# Designing a helical minibinder against a Mesonia periplasmic heavy metal sensor

This site on a periplasmic heavy metal sensor from Mesonia poses a problem of mixed chemistry. Its helices expose alanine, phenylalanine and methionine among acidic and basic side chains, so a binder has to cover nonpolar surface while accommodating charges of both signs.

Target sequence: MMKKYAFFLFFGLLSLGLQAQHQLLLMEATPKIEKKADFESKKIAKLLALGPDERLLVRNALMVHEVQKQKIEKTTWSAARKKAMYDKIDATLTGELANILTPNQFKIFMRYQEDQRQKLRQQQKVENADKIRTQGQTNKF

Starting binder: MSEREEAIRRLARAIAILRAKGREPSPNLLENFREVSEGDGISEKERKDRIEENQLIVQELLQ

Co-folded model of the target and the binder:
């Protein structure tokens, strides 16, 4: 009987620790990160017809991901280690969204993500072409 | 890599990350993984194998 109370208190403390870690990451979000997550979650909710509960869960997942991304960016890790850690947090976000979304919604979301990546790649090509044209006579030393 | 291949890779890794933290993936996550992978002809055995491959990677990454 007395050992059951010690086990219960220990298990309860572990559960609170995991919840506190998630809330600490959310509390690290700057106003800029919050505005970005609010904007993106609104777009996703409209795209997928999410209810308010699902939208909030998506918003929080995006905020945690952005906080973690910025923490990785500020490290002095090698490019290879940063890439491995970016891959980890990207997989975590994908899994959280797959927990929230139905299979049909998830497929639509993955296509949306691919379209955004393709738009960013196209913008980079245009910017690079403009730089070369405007900087035409740059010498390297 | 195709959109489907990338999603399958990320979902297998997500499942491995959850299990490395002592959590079980939800039924909805597992259904999403099954639906995306079946569209690419991947069997239940191959899904399990991909999760196990990622468990090794994740354990080194979380160390």
């Amino acid at each position: 009987m007395m050992k059951k109370y010690a086990f219960f208190l220990f298990f309860g403390l572990l559960s609170l620790g995991l919840q506190a870690q998630h809330q600490l990451l959310l509390m690290e979000a700057t106003p800029k990160i919050e505005k970005k997550a609010d904007f993106e979650s609104k777009k996703i909710a409209k795209l997928l017809a999410l209810g308010p509960d699902e939208r909030l869960l998506v918003r929080n997942a995006l905020m945690v991901h952005e906080v973690q991304k910025q923490k990785i960016e500020k490290t002095t890790w090698s490019a290879a280690r940063k890439k491995a850690m970016y891959d980890k947090i990207d997989a975590t976000l994908t899994g959280e969204l797959a927990n929230i979304l139905t299979p049909n919604q998830f497929k639509i979301f993955m296509r949306y993500q691919e379209d955004q990546r393709q738009k960013l790649r196209q913008q980079q090509k245009v910017e690079n072409a403009d730089k070369i044209r405007t900087q035409g006579q740059t010498n390297k030393f | 890599m195709s959109e489907r291949e990338e999603a399958i890779r990320r979902l297998a890794r997500a499942i491995a990350i959850l299990r490395a933290k002592g959590r079980e993936p939800s039924p909805n996550l597992l259904e999403n993984f099954r639906e995306v992978s079946e569209g690419d002809g991947i069997s239940e055995k191959e899904r399990k194998d991909r999760i196990e491959e990622n468990q090794l990677i994740v354990q080194e990454l979380l160390q």

All structures and outcomes described here come from model predictions, and none has been measured in an experiment. The binder has three helices and 63 residues, so higher residue numbers always belong to the target. Each candidate adds substitutions to the template, the best binder so far.

## Candidate 1

R9V+R10H+R13L ranks far worse than the starting template. On binder helix 1, His10 keeps the packing on target Asp90, Ala91 and Thr94, but trades the Asp90 salt bridge for a hydrogen bond to Thr94. Val9 loses a faint contact with Asp87, while Leu13 still rests on Ala91. The missing salt bridge may matter, though binder Ile17 and Leu61 also lose packing.

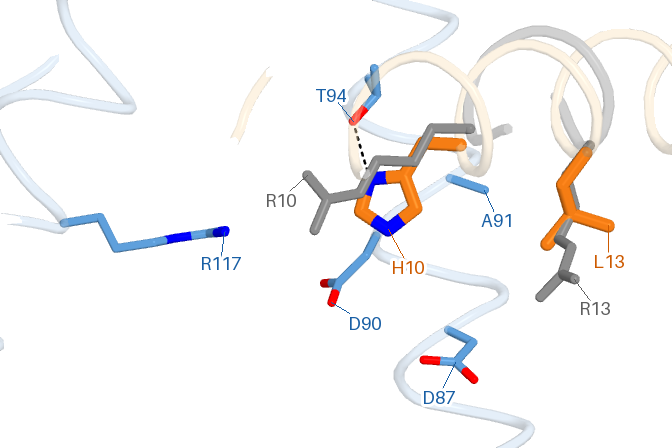
R10H and R13L near target Asp90, Ala91 and Thr94, with old side chains gray, new ones orange and target residues blue. Only one of the repeated predictions is pictured each time, with dashes for its possible hydrogen bonds; the description keeps to bonds found in a majority of the models.

## Candidate 2

L11V+N28Y is expected to hurt greatly. In the template, binder Leu11 lies against target Thr94 and Phe106, and Asn28 on helix 2 hydrogen-bonds to the backbone of Ala98, Asn99 and Leu101. Valine has less reach, and tyrosine cannot mimic a compact amide. Either could be responsible, but the candidate cannot be placed reliably on the target.

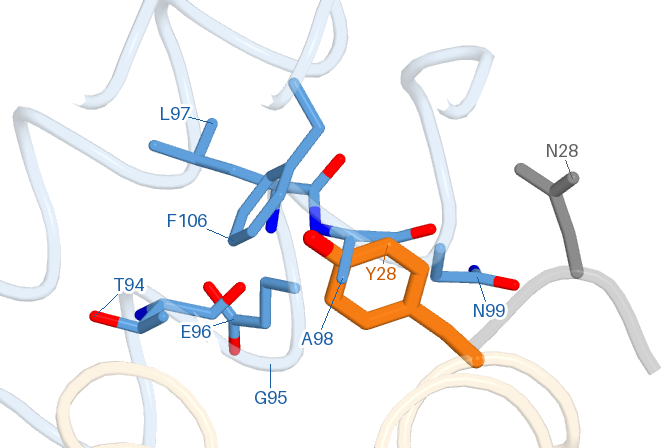
N28Y laid onto the template's pose, near target Ala98, Asn99 and Phe106.

## Candidate 3

R10L+L29I+L61E scores far below the template. Binder Leu10 covers the same patch as arginine but cannot pair with target Asp90. On helix 3, Glu61 gives up leucine's packing against Ala84 and Lys88. Ile29 extends its contacts from Gly95 to Ala98 and Asn99, which apparently does not offset the losses.

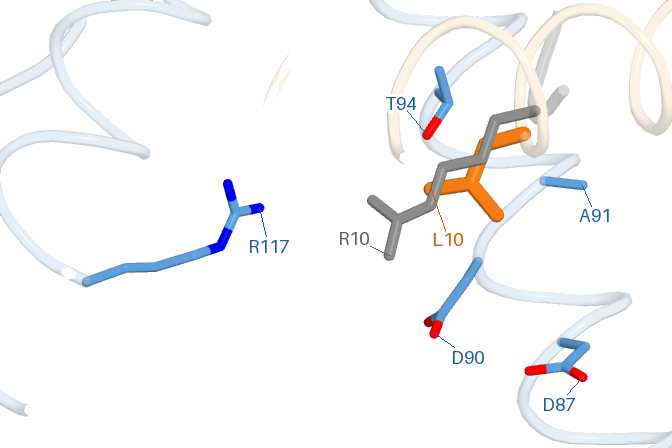
R10L beside target Asp90, Ala91 and Thr94.

## Candidate 4

With E3M+R10T+I17T, the design ranks far worse. No dependable pose emerges, leaving only the old contacts as a guide: binder Glu3 meets target Met110 and the Arg111 backbone, Arg10 pairs with Asp90, and Ile17 leans on Lys88. The short threonines plausibly leave helix 1 with too little reach.

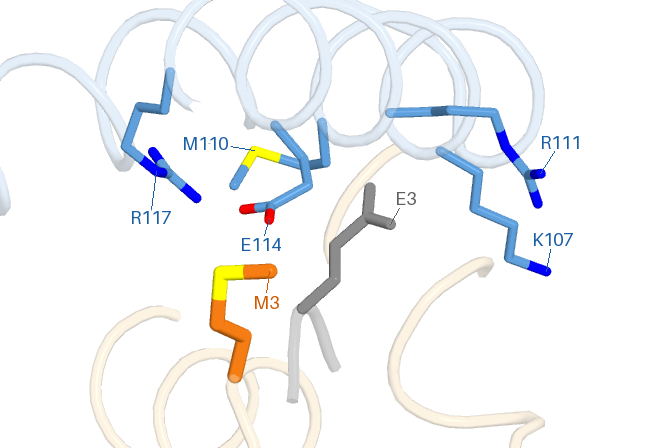
E3M overlaid on the template's pose, near target Met110, Arg111 and Glu114.

## Candidate 5

E3L+R10A+D40T scores far below the template, and its placement is uncertain. Binder Asp40 has no lasting target contact to lose. Leu3, however, cannot make glutamate's side-chain hydrogen bond to target Arg111, and Ala10 cannot bridge to Asp90, so suspicion falls on helix 1.

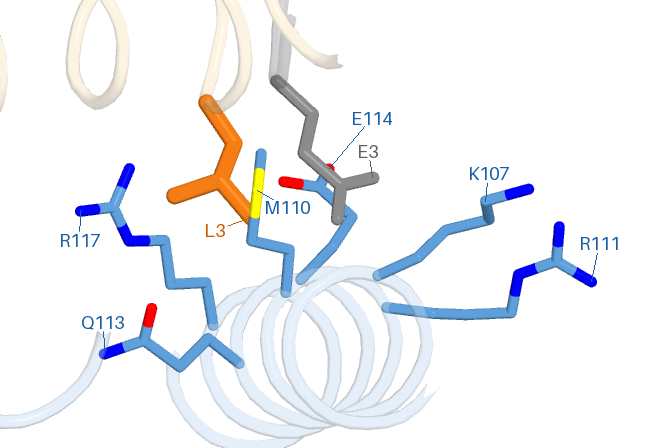
E3L near target Met110, Arg111 and Glu114.

## Candidate 6

S2T+L62N ranks better and becomes the template. Near the end of binder helix 3, Asn62 replaces leucine's packing on target Lys88 with a hydrogen bond, a natural match between an amide oxygen and lysine's charged tip. Binder Lys21 also no longer sits close to that like charge. Position 2 makes no steady contact before or after, so L62N is the likelier contributor, although it is not tested alone.

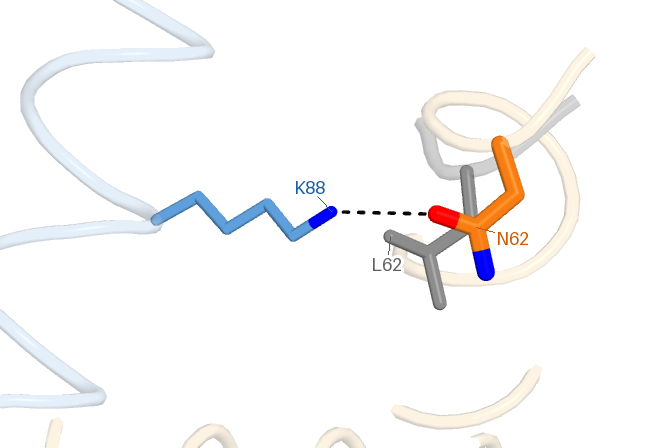
L62N beside target Lys88.

## Candidate 7

R10H+K21L+S26Q is expected to hurt badly relative to the new template. It alters binder Arg10, paired with target Asp90; Lys21, resting on target Leu18; and loop residue Ser26, hydrogen-bonded to Asn99. The resulting pose is too uncertain to interpret. Every candidate lacking Arg10 has so far fallen sharply, though always with other substitutions present.

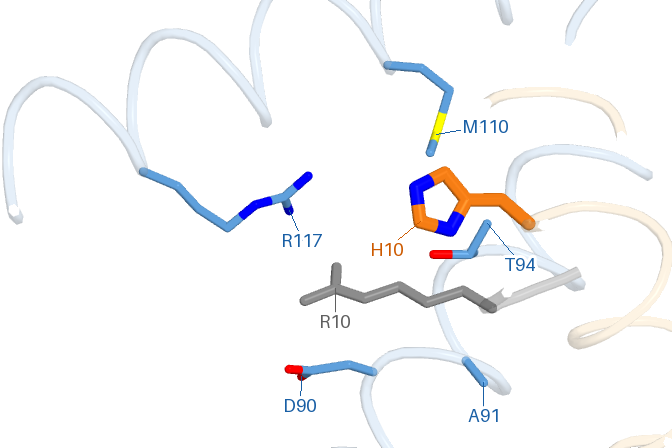
R10H near target Asp90, Thr94 and Arg117.

## Candidate 8

A7V+K21T+L61M scores level with the template and is not kept. Binder Val7 adds target Phe106 to its Met110 contact, while Glu3 loses its own packing on Met110. Thr21 lets go of target Leu18, and Met61 lies against Lys88 as leucine does. The small gains and losses seem to cancel.

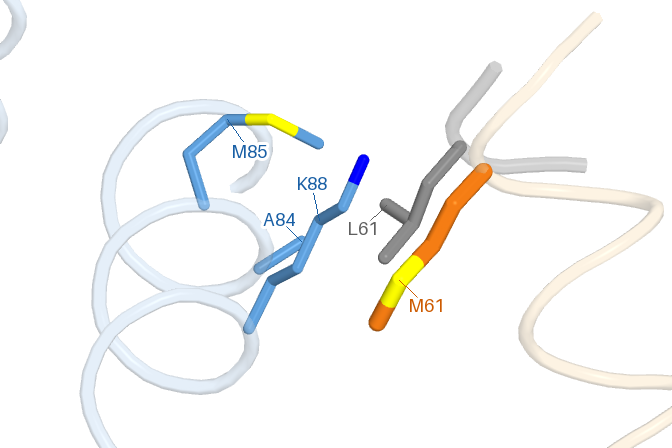
L61M near target Ala84, Met85 and Lys88.

## Candidate 9

E3P+R13M+N32Y scores above the template, and all three substitutions carry forward. The binder shifts on the target. Its Tyr32 gives up asparagine's bonds to the backbone of target Ala98 and Leu101 and lies against Phe106, Lys107 and Met110, a surface suited to an aromatic ring. Met13 extends from Ala91 to Asp87 and Lys88. Pro3 loses a salt bridge to Arg117 but removes a like charge near Glu114, and packs against both, plus Gln118 and Arg121.

Binder Glu6 now pairs with Arg121 and Arg9 with Asp87, while Arg10 loses its Asp90 bridge. With so much rearranged, no single substitution can take the credit.

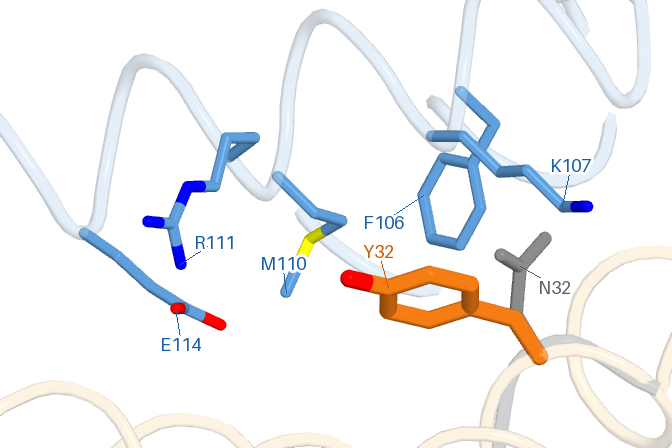
N32Y near target Phe106, Lys107 and Met110, with the old binder laid onto the new pose.

## Candidate 10

A14P+N62H ranks far worse than the updated template. Binder Pro14 adds target Thr94 to its Ala91 contact, but proline in mid-helix removes a backbone hydrogen bond and may distort helix 1. Consistent with this, binder Arg10 and Leu11 lose some packing. His62 also only grazes Lys88, where asparagine makes a hydrogen bond.

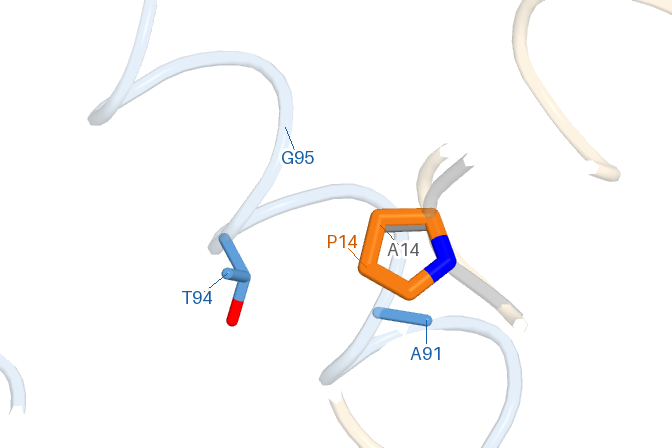
A14P facing target Ala91, Thr94 and Gly95.

## Candidate 11

R10E+S26P+E53K leaves the ranking essentially unchanged, so the template stays. Binder Glu10 turns a like-charge encounter with target Arg117 into a salt bridge, but acquires one with Asp90. Between opposite charges, reversing the sign may simply exchange one repulsion for another. Pro26 settles closer against Ala98 and Asn99, and position 53 remains off the interface.

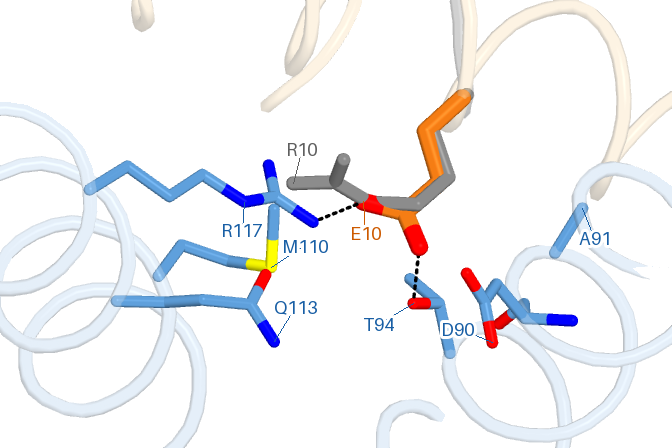
R10E with target Asp90, Thr94 and Arg117.

## Candidate 12

P3F+R10K+L18F is expected neither to help nor to hurt, and is set aside. Binder Lys10 preserves arginine's charge and its hydrogen bond to target Gln113. Phe3 moves to Met110 and Arg111 while retaining Glu114, and binder Phe18 firms up a marginal contact with Gly95 and Glu96. The added aromatic packing brings no evident net benefit.

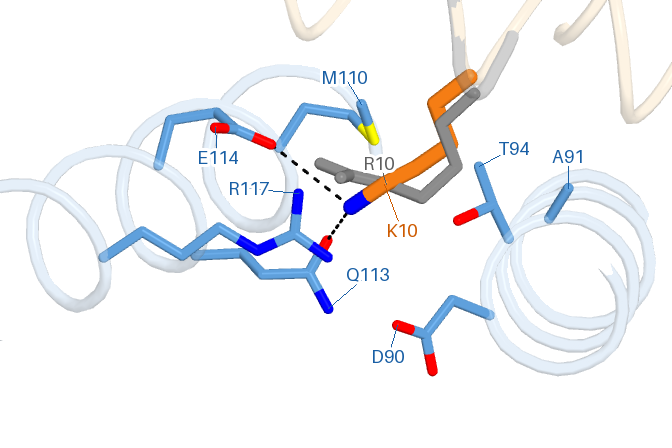
R10K among target Ala91, Thr94, Gln113 and Arg117.

## Candidate 13

R4N+A14T+E35L scores far below the template. Two salt bridges disappear: binder Arg4 with target Glu114, and binder Glu35 with target Lys107. Thr14 reaches Thr94, but as with Pro14, Arg10 comes off Ala91 and Leu11 off Met110. That repetition suggests position 14 is best left as alanine, although the lost charge pairs could also explain the drop.

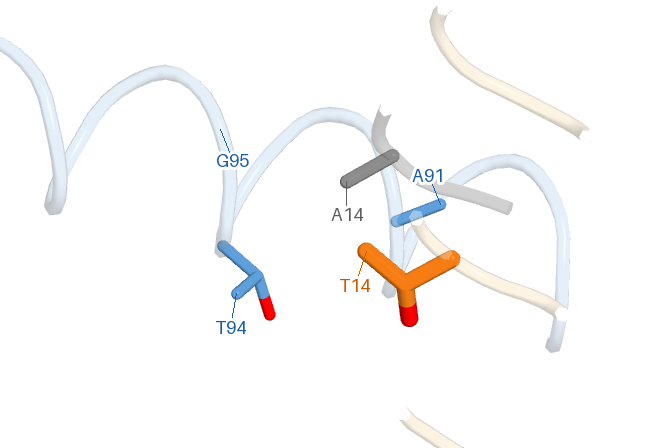
A14T facing target Ala91, Thr94 and Gly95.

## Candidate 14

For Y32F+N62Q, the ranking is far worse. Binder Phe32 keeps tyrosine's packing partners, whereas Gln62 loses the hydrogen bond to target Lys88, perhaps because its extra methylene misplaces the amide. Binder Asn28 also loses its bond to the Thr102 backbone. These modest changes do not clearly account for so large a fall, and a role for the tyrosine hydroxyl remains possible.

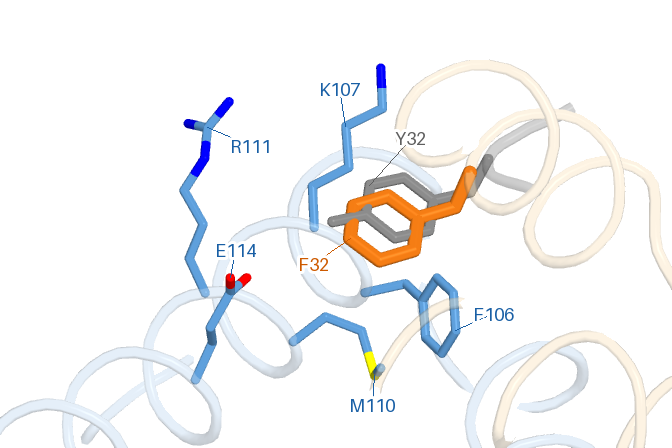
Y32F against target Phe106, Lys107 and Met110.

## Candidate 15

T2S+R10Q ranks about even with the template and is not adopted. Either residue at binder position 2 only brushes target Arg121. Neutral Gln10 hydrogen-bonds to Thr94 and Arg117 in place of Gln113, while still touching Ala91. In this pose, position 10 appears to accept long polar side chains of any charge.

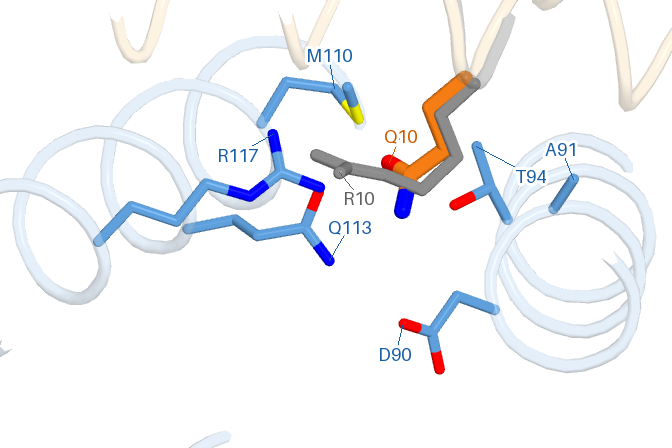
R10Q near target Ala91, Thr94 and Arg117.

## Candidate 16

E6Q+R9L is expected to hurt. Neutralizing binder Glu6 removes its salt bridges to target Arg117 and Arg121. Leu9 loses the bridge to Asp87, along with a like-charge approach to Lys83, and finds no steady partner. The lost ion pairs are the likely cause, though their shares cannot be separated.

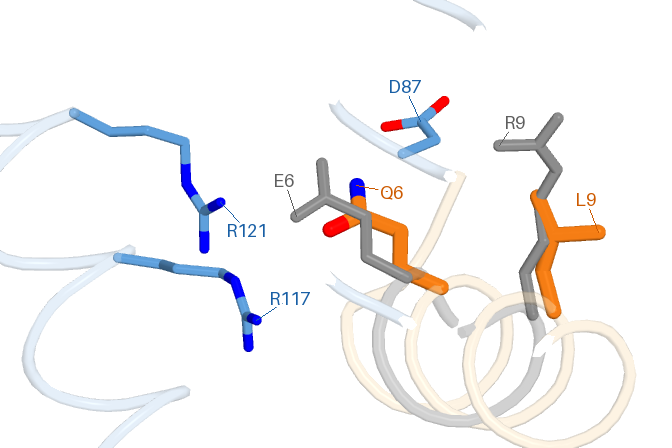
E6Q and R9L with target Asp87, Arg117 and Arg121.

## Candidate 17

P3E+K21E+R50L scores on a par with the template, which is retained. Binder Glu3 keeps most of proline's packing and adds a salt bridge to target Arg121. Glu21 touches target Leu18, and position 50 stays clear of the interface. The bridge from binder Arg9 to Asp87 vanishes at no net cost, hinting that Glu6 is the greater loss in candidate 16.

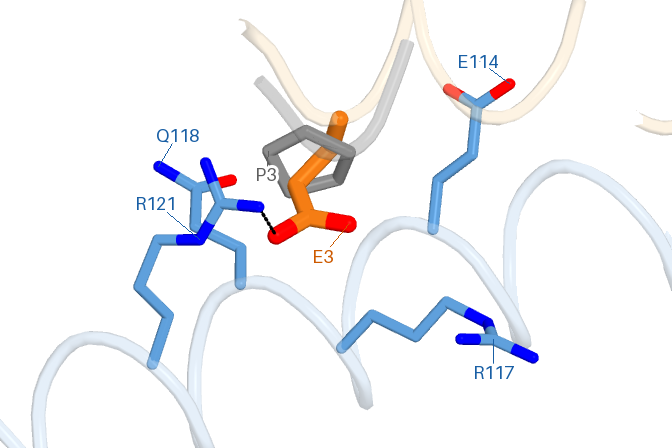
P3E beside target Arg117, Gln118 and Arg121.

## The resulting design

The best design is candidate 9, carrying S2T+E3P+R13M+N32Y+L62N. It ranks far better than the start, and its interface is predicted with confidence.

Final binder: MTPREEAIRRLAMAIAILRAKGREPSPNLLEYFREVSEGDGISEKERKDRIEENQLIVQELNQ

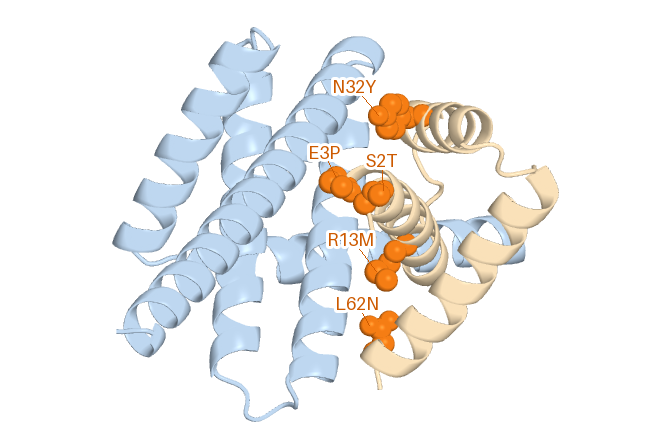
The whole final complex, with the target pale blue, the binder pale orange and side chains that differ from the start as orange spheres.

## What this target wants from a binder

The predictions favor a nonpolar center flanked by matched polar groups, with the caveat that every substitution is tested in combination. On the binder, Leu11 and Tyr32 cover target Phe106 and Met110, while Met13, a small Ala14 and Ile17 gather around Ala91. Leu61 packs against Ala84, Met85 and Lys88. Short amides supply hydrogen bonds, from Asn28 to the backbone of Ala98, Leu101 and Thr102, and from Asn62 to Lys88.

Around this center, the favored charges are binder Glu6 facing target Arg117 and Arg121, Arg4 facing Glu114, and Glu35 facing Lys107. In the final pose, position 3 tolerates proline, phenylalanine or glutamate, and position 10 accepts several long polar residues, although every replacement of Arg10 in the earlier pose accompanies a steep fall.

The predictions argue against neutralizing several salt bridges at once, placing proline or threonine at position 14, or enlarging the asparagines at 28 and 62. Even conservative changes deserve caution at positions 32 and 62.